Single changes to a nanobody against a Blepharisma autophagy-related protein

The only tryptophan in the target, an autophagy-related protein from Blepharisma stoltei, sits in a loop just beyond a helix at the binding site. The binder is a 121-residue nanobody, and the target sequence may represent one domain of the full protein.

Target: MSESIMFNYKAQNPLEKRKAECESIMKSWPDRIPIILEKDPRSQLESIQKFKFLCPYDYTVQKFLTSIRLKVNLPKDVALFLFVNGIDLMTGDSTMKEIYERKKDEDGFIYLNYSDHPVLGG

Starting design: QVQLQESGGGLVQPGGSLRLSCAASGRTFSNYAASWFRQAPGKEREFVATAGSSGGKTFYADSVQGRFTVSRDNAKNTVYLQMNSLKPEDTAVYYCAIFQLGRGLIYEVYWGQGTQVTVSS

Co-folded model of the target and the binder:
């Protein structure tokens, strides 16, 4: 199995700090999914500056991507693909809740990568 | 630059009361939630209370339910934690955090530096 992609947020923040942030968010917005989104390192896209999101858990993957694309300056004219932990390609019709329940991190966040390619690099 | 200033910590006898404040400066927050956490020596940081976004609910950890009250003054950009009937188990550093849900589903978080509360005979 391919190794997971290391996220900058995890590299810069110890587990206890990540857990504390996630707990506060989930208490404050209990019907939203806490997301860390970073560029897949193998993608030629630009890195986004604002990478922390709270997504209504009944959104589909496609609706999530559509909702954030312009606000974080992702290009409108490029197909974008989301991966969980840099490994599992997300299906656009899947609900964010279903994926979160299966793939959330021990700190409570779900970690996603965006890429301009539909296959894992490596 | 956003800054959170906590105050109101100190030494108090069991059964006593303290009121913690967390004042935000640097901008006015209009759609935010605020939470209090605490961390005792040798323990993990634990949730204490949250004042939800405007019109939102408050939530309390079971260990403080009925004794602590979280509130806020939006005009002063300040969040309070009223702590009554304090017990030695409440001894900890108390942290506030402000969470702002913005456009495009983006959120931001700001943490305070913490204030010590010590409950001792």
């Amino acid at each position: 199995m391919s190794e997971s992609i290391m996220f900058n947020y995890k590299a810069q923040n110890p587990l206890e700090k990540r857990k504390a942030e996630c707990e506060s968010i989930m208490k404050s917005w209990p019907d939203r999914i806490p997301i860390i989104l970073e560029k897949d390192p193998r993608s030629q896209l630009e890195s986004i500056q604002k990478f922390k999101f709270l997504c209504p858990y009944d959104y589909t993957v496609q609706k999530f991507l559509t909702s954030i694309r312009l606000k974080v300056n992702l290009p409108k004219d490029v197909a974008l693909f989301l991966f969980v932990n840099g490994i599992d390609l997300m299906t656009g019709d899947s609900t964010m809740k279903e994926i979160y329940e299966r793939k959330k991190d021990e700190d409570g966040f779900i970690y996603l990568n965006y890429s301009d390619h539909p296959v894992l690099g490596g | 630059q956003v800054q959170l200033q906590e105050s109101g910590g100190g030494l108090v006898q069991p059964g006593g009361s303290l009121r913690l404040s967390c004042a935000a400066s640097g901008r006015t927050f209009s759609n935010y939630a605020a939470s209090w956490f605490r961390q005792a020596p040798g323990k993990e940081r634990e949730f204490v209370a949250t004042a939800g976004s405007s019109g939102g609910k408050t939530f309390y950890a079971d260990s403080v339910q009925g004794r602590f009250t979280v509130s806020r003054d939006n005009a002063k950009n300040t969040v309070y934690l009223q702590m009554n009937s304090l017990k030695p188990e409440d001894t900890a550093v108390y942290y506030c955090a402000i969470f702002q849900l913005g456009r495009g589903l983006i959120y931001e978080v700001y943490w305070g530096q913490g204030t010590q509360v010590t409950v001792s005979s």

All structures are computational predictions, and every outcome is calculated from the modelled interface rather than measured. Residues are numbered sequentially along each chain, without an antibody numbering scheme.

In the starting model, the binder's Ala33, Phe99 and Leu101 surround that tryptophan, Trp29. The binder's framework residues Phe37 and Phe47 rest against the target helix carrying Ala20, Ser24 and Lys27, while its third complementarity-determining region (CDR3) runs alongside the target strand from Lys52 to Leu54. Each trial makes one change to the running best, which is initially the starting design.

Trial 1. N31D replaces a CDR1 asparagine that has no stable contact with the target. With this change, predicted binding gets better, and the variant becomes the running best. Asp31 makes no stable contact either. The added negative charge might act at a distance or influence the loop, but the contacts do not explain the gain.

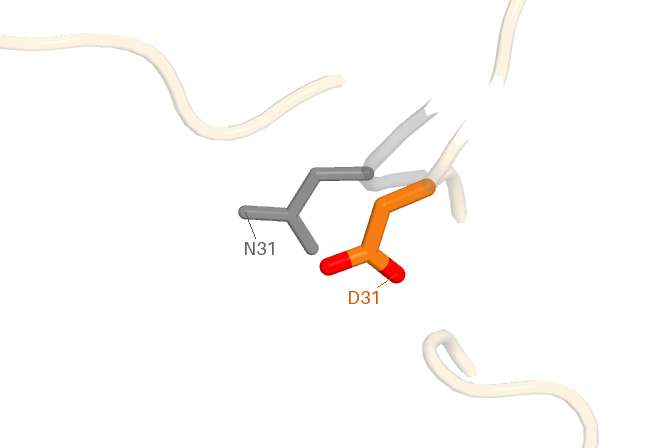
N31D, with the old side chain in gray and the new in orange; target residues, blue in these close-ups, are too distant to appear here. Dashes in these pictures mark polar contacts in a single prediction; some don't hold up in repeat predictions, and the text doesn't count them.

Trial 2. Y32R changes the next CDR1 residue, a tyrosine that also lacks a lasting target contact. The prediction for binding is a loss, and Tyr32 stays. Arg32 does not engage the target. Elsewhere, the binder's Leu105 and Trp111 lose the target's Ile68 and Lys17, respectively, while its Ile106 gains the target's Lys71. The effect is presumably indirect, perhaps through the support that the tyrosine ring gives the binder's own loops.

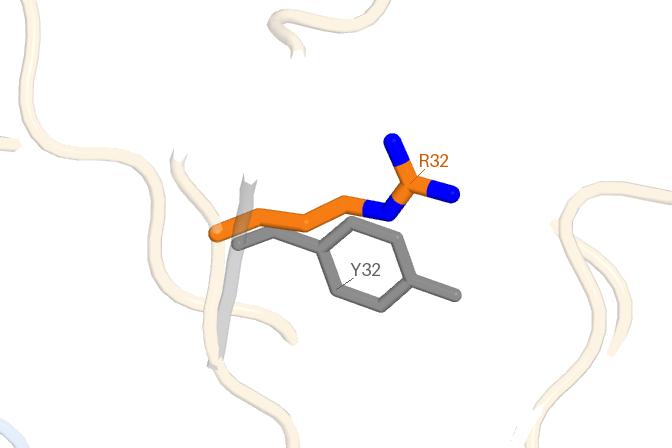
Y32R, with no target residue near enough to be drawn.

Trial 3. S35A removes the hydroxyl from a CDR1 serine that hydrogen-bonds to the target's Ser24. The modelled interface is far worse than that of the running best. Ala35 only grazes Ser24, and the binder's Phe99 and Trp111 lose their packing on the target's Glu21 and Lys17. Since alanine is nearly the same size as serine, the missing hydrogen bond is the likely cause.

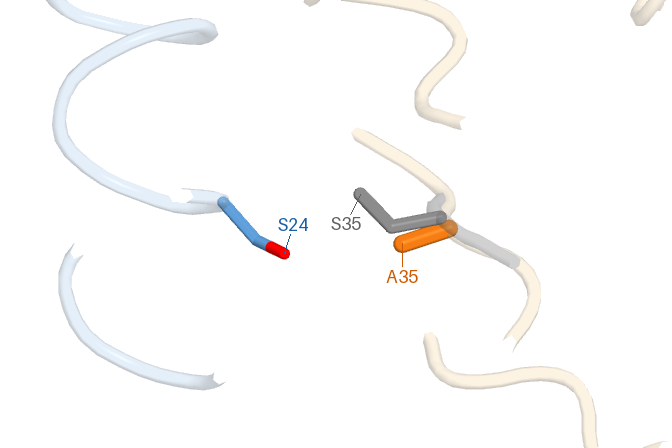
S35A beside the target's Ser24.

Trial 4. G104D adds an acidic side chain at a CDR3 glycine that lightly brushes the target's Phe53, Ser67, Ile68 and Lys71. For predicted binding, the change is about neutral, and it is not carried forward. The binder's Asp104 and Ile106 now pack on the target's Lys71, but its Leu105 loses the target's Cys55, Tyr59 and Ser67. These gains and losses may roughly cancel.

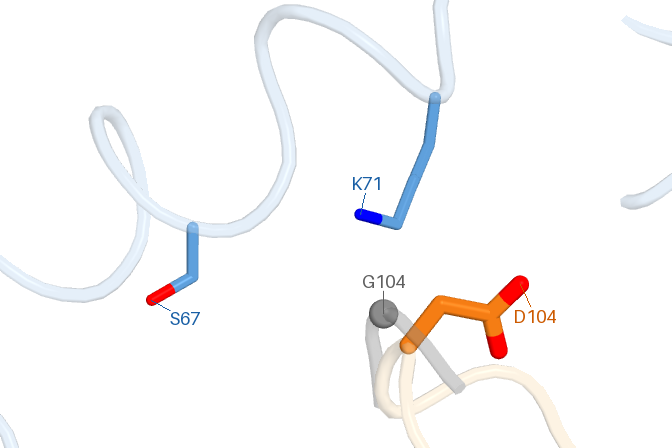
G104D with the target's Ser67 and Lys71.

Trial 5. S35D puts a carboxylate in place of the binder hydroxyl that bonds to the target's Ser24. Here, predicted binding gets much worse. Asp35 makes only glancing contact with Ser24 and forms no hydrogen bond to it. The binder's Phe37, Phe47 and Leu105 also lose the target's Ser24, Glu23 and Tyr59, respectively. Beyond the lost bond, a negative charge is probably costly to bury near the target's Glu21.

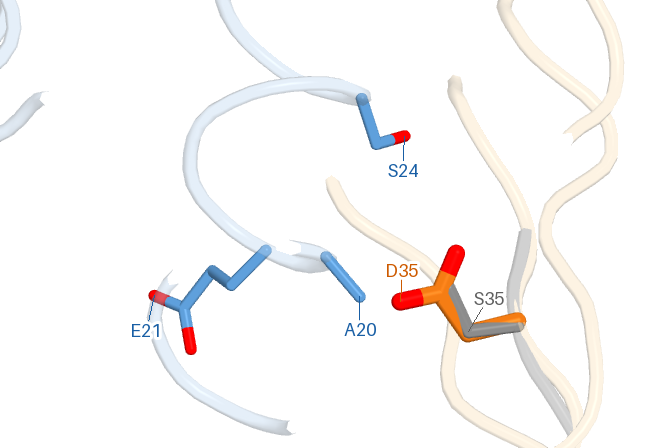
S35D, with the earlier binder superposed on the new pose, near the target's Ala20, Glu21 and Ser24.

Trial 6. Y107E replaces a CDR3 tyrosine that packs on the target's Glu21, Ile25, Lys52, Phe53, Leu54 and Phe109. The tyrosine also hydrogen-bonds to Glu21 and pairs its backbone with that of Lys52. The computed result is a large loss of binding. The variant cannot be placed on the target with confidence, so no new contacts can be assigned. Glutamate would probably leave a largely hydrophobic pocket unfilled and bring a like charge toward Glu21.

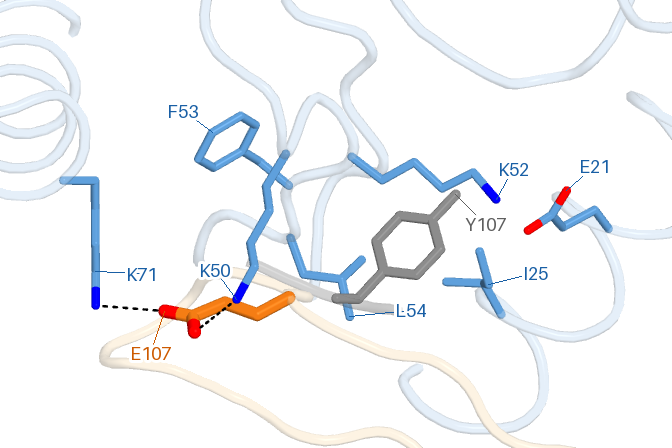
Y107E among the target's Glu21, Ile25, Lys52, Phe53 and Leu54.

Trial 7. T50E lengthens and charges a CDR2 threonine that lies at the edge of contact with the target's Ser24 and Ser28. The predicted interface is much poorer than that of the running best. The binder's Glu50 finds no stable partner, and its Phe37, Leu101 and Leu105 lose the target's Ser24, Arg32 and Ile68, respectively. A long, unpaired acid may keep the binder from seating closely against the helix.

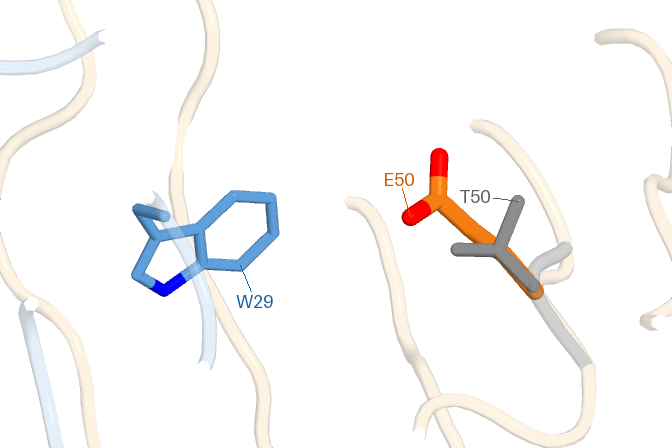
T50E, with the earlier binder superposed on the new pose, near the target's Trp29.

Trial 8. S35H substitutes an imidazole ring for the small binder side chain bonded to the target's Ser24. For binding, the change is predicted to be harmful, and Ser35 is kept. His35 packs on Ser24 and hydrogen-bonds to its backbone and to the target's Ser28. The binder's Ile106 gains the target's Lys71, but its Leu105 loses Cys55 and Ile68, and its Trp111 loses Lys17. Retaining hydrogen bonds may explain why histidine costs less than alanine or aspartate, while its bulk may disturb the fit elsewhere.

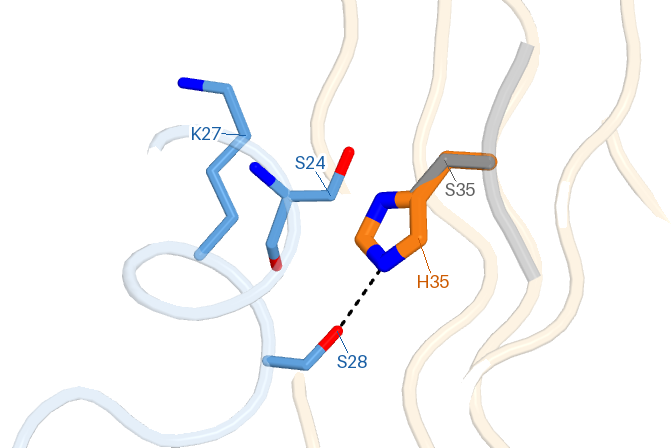
S35H with the target's Ser24, Lys27 and Ser28.

Trial 9. Y107T puts a short, branched side chain where the binder's tyrosine reaches between the target's Ile25 and Leu54 and bonds to Glu21. In the prediction, binding gets far worse. No reliable binding arrangement emerges. Threonine has a hydroxyl and no charge, but it is probably too short to fill the pocket or reach Glu21.

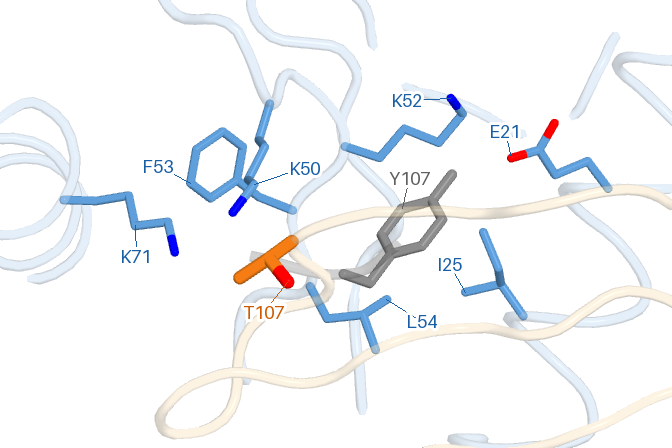
Y107T among the target's Glu21, Ile25, Lys52, Phe53 and Leu54.

Trial 10. Y107H exchanges the same tyrosine, with its pocket contacts and its bond to the target's Glu21, for another aromatic residue. The forecast for binding is a large loss. The model again leaves the binder's position uncertain. A ring alone appears insufficient, plausibly because imidazole is smaller and more polar than the tyrosine ring.

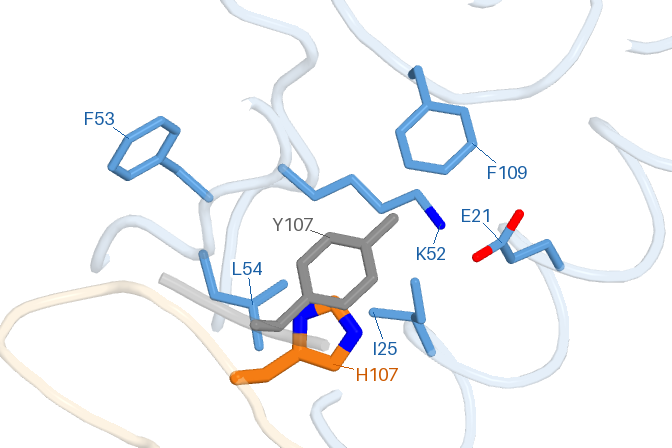
Y107H with the target's Glu21, Ile25, Leu54 and Phe109.

Trial 11. L105R changes a CDR3 leucine that packs on the target's Cys55, Pro56, Tyr59, Phe64, Ser67 and Ile68 and forms a backbone hydrogen bond with Leu54. The interface is predicted to be far worse than that of the running best. The variant has no well-defined placement on the target. This second pocket is mostly nonpolar and probably accommodates a long, charged side chain poorly.

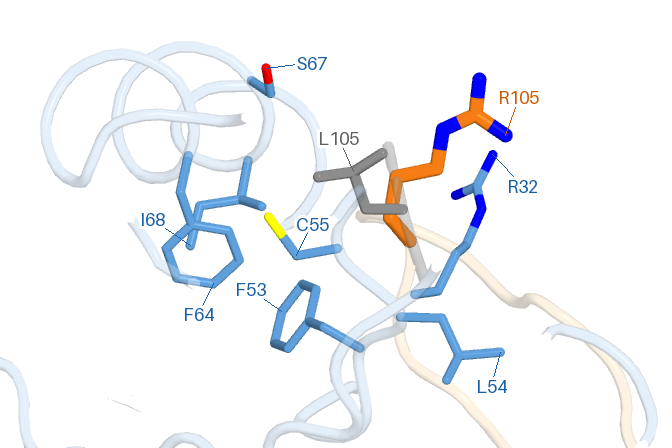
L105R, superposed on the earlier design's pose, with the target's Leu54, Cys55, Phe64, Ser67 and Ile68.

Trial 12. L101Q introduces an amide at a CDR3 leucine that lies against the target's Trp29, Arg32 and Leu54. For modelled binding, the change is very harmful. Gln101 keeps only faint contact with Trp29 and Arg32, and the binder's Leu105 loses the target's Ile68. Glutamine is similar in size to leucine, which suggests that this patch needs a nonpolar surface.

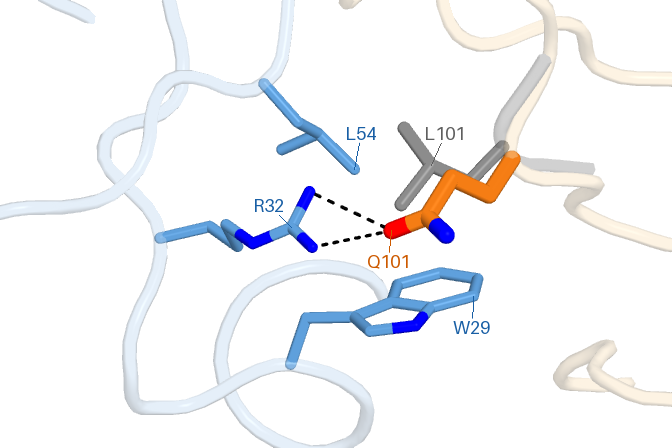
L101Q with the target's Trp29, Arg32 and Leu54.

Trial 13. A33N enlarges a CDR1 alanine whose methyl group rests on the target's Trp29. With asparagine here, predicted binding gets much worse. The binder adopts a different pose, in which Asn33 has no stable target contact. The space beside the tryptophan may be too tight or too nonpolar for an amide, although this trial cannot separate the two explanations.

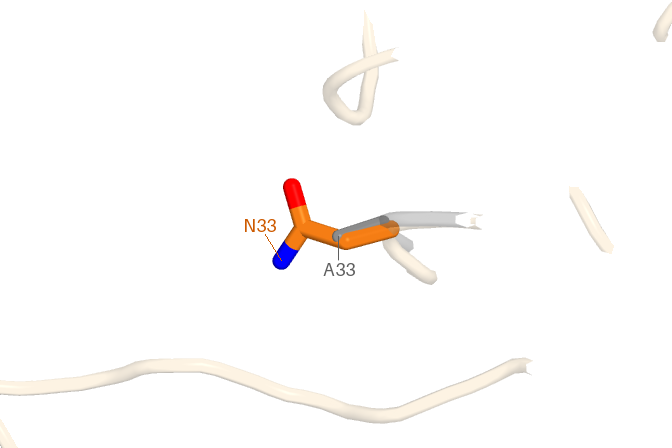
A33N, with the earlier binder superposed on the new pose and no target residue near enough to be drawn.

Trial 14. Y107D places a short acid at the binder position where tyrosine fills the pocket and bonds to the target's Glu21. The predicted effect on binding is a large loss. As with glutamate, threonine and histidine, the model finds no dependable pose. The shared explanation is probably the loss of a large hydrophobic ring, with repulsion from Glu21 a possible further cost for the acids.

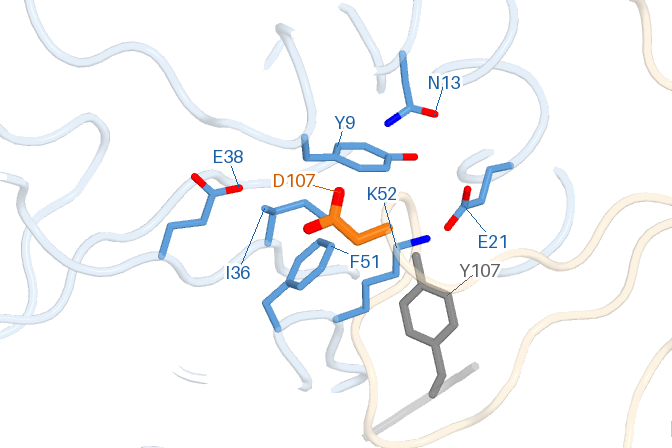
Y107D, superposed on the earlier design's pose, with target residues including Glu21, Phe51 and Lys52.

Trial 15. L101T shortens the binder leucine that spans the target's Trp29, Arg32 and Leu54. The computed interface is far poorer than that of the running best. Thr101 still packs on Trp29 but reaches neither of the others, and the binder's Leu105 loses the target's Cys55, Pro56 and Ile68. Together with L101Q, this suggests that the position needs both reach and hydrophobicity, and that it helps seat the rest of CDR3.

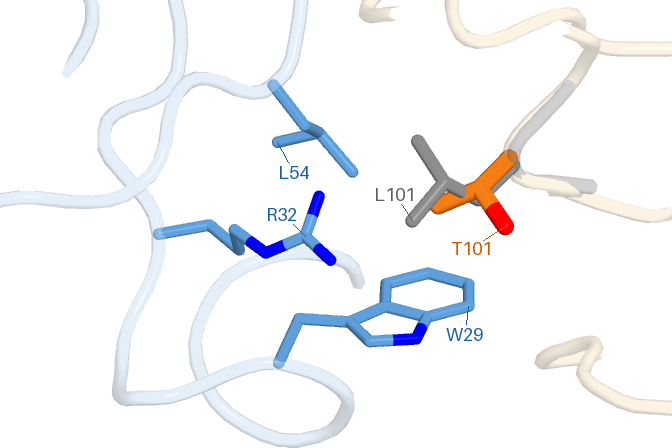
L101T with the target's Trp29, Arg32 and Leu54.

Trial 16. V109S puts a hydroxyl at a CDR3 valine that packs on the target's Glu21. For binding, the change is predicted to be beneficial, and it joins N31D in the running best. Ser109 hydrogen-bonds to the target's Glu21 and Lys52. The binder's Trp111 also gains a hydrogen bond to Glu21 and its Ile106 packs on Lys71, although its Leu105 loses the target's Ile68. A small polar side chain probably suits these charged neighbors better than valine, whose side chain cannot hydrogen-bond.

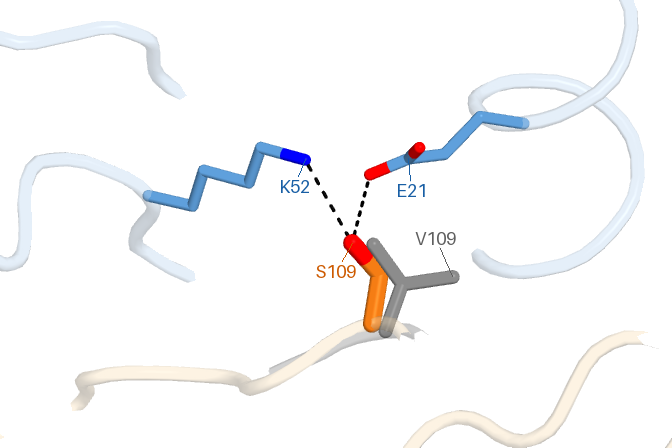
V109S with the target's Glu21 and Lys52.

Trial 17. Y107F removes only the hydroxyl from the binder tyrosine that bonds to the target's Glu21 and packs in the adjoining pocket. Predicted binding gets worse, and Tyr107 stays. Phe107 keeps the backbone bond to the target's Lys52 and the packing on Ile25, Lys52, Phe53 and Leu54. It adds contact with Trp29 but loses Glu21 and Phe109. The binder's Trp111 also loses its bond to Glu21, and its Phe47 loses the target's Glu23. The ring seems sufficient to hold the pose, while the hydroxyl appears to organize the bonding around Glu21.

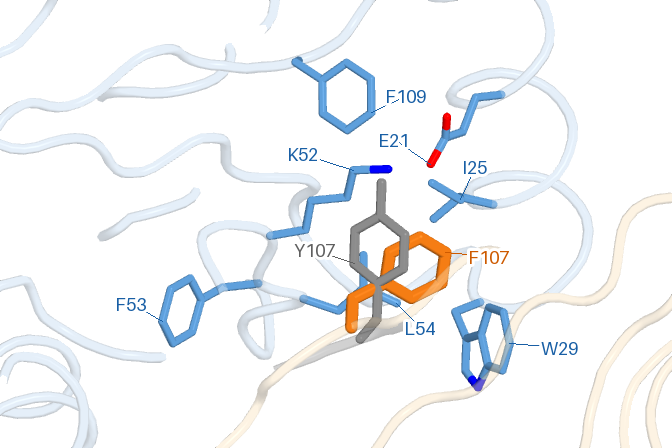
Y107F with the target's Glu21, Ile25, Trp29, Lys52, Phe53, Leu54 and Phe109.

Trial 18. I106T makes a smaller, more polar residue of a CDR3 isoleucine that packs on the target's Lys50, Phe53 and Lys71. The prediction for binding is essentially no change, and Ile106 is retained. Thr106 keeps Phe53 and Lys71, while both it and the binder's Glu108 cease packing on Lys50. Flanked by flexible lysines, this position probably depends less on hydrophobic bulk than its neighbors do.

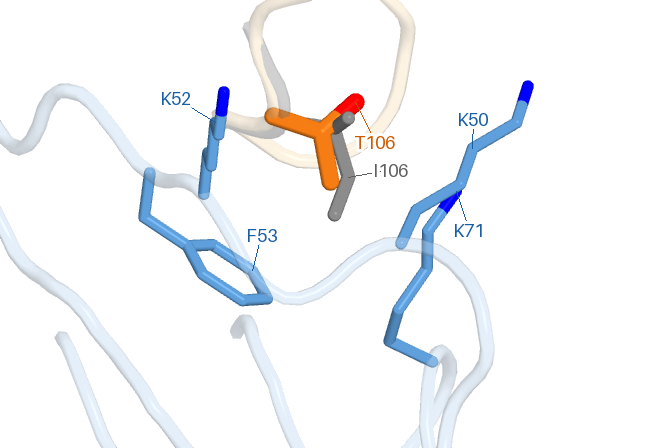
I106T with the target's Lys50, Lys52, Phe53 and Lys71.

The best design overall carries N31D and V109S. Its interface is modelled with confidence, and its predicted binding is far better than that of the starting design.

Final design: QVQLQESGGGLVQPGGSLRLSCAASGRTFSDYAASWFRQAPGKEREFVATAGSSGGKTFYADSVQGRFTVSRDNAKNTVYLQMNSLKPEDTAVYYCAIFQLGRGLIYESYWGQGTQVTVSS

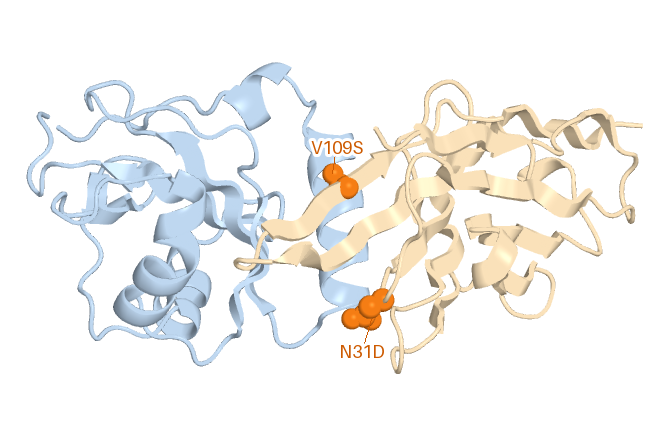
The final complex, with the target in pale blue, the binder in pale orange and the side chains that differ from the start as orange spheres.

Against this target, the predictions favor a CDR3 that pairs its backbone with the target's Lys52 and Leu54 and presents large hydrophobic side chains to the surrounding surface. Binder position 107 does best with tyrosine, which supplies both a pocket-filling ring and a hydroxyl for the target's Glu21. Leucine is favored at 105, in the nonpolar pocket around the target's Phe64, and at 101, against the target's Trp29, where the binder's small Ala33 also fits.

Along the target helix, the predictions favor small hydrogen-bonding side chains: serine at binder position 35 for the target's Ser24, and serine at 109 for its Glu21 and Lys52. Aspartate is favored at binder position 31 for reasons the contacts do not reveal, and positions 104 and 106 tolerate the one substitution tried at each. The changes to avoid, according to the models, are polar or charged replacements at binder positions 101, 105 and 107, acids at 35 and 50, added bulk at 33 and 35, arginine at 32, and removal of the hydroxyl at 35 or 107.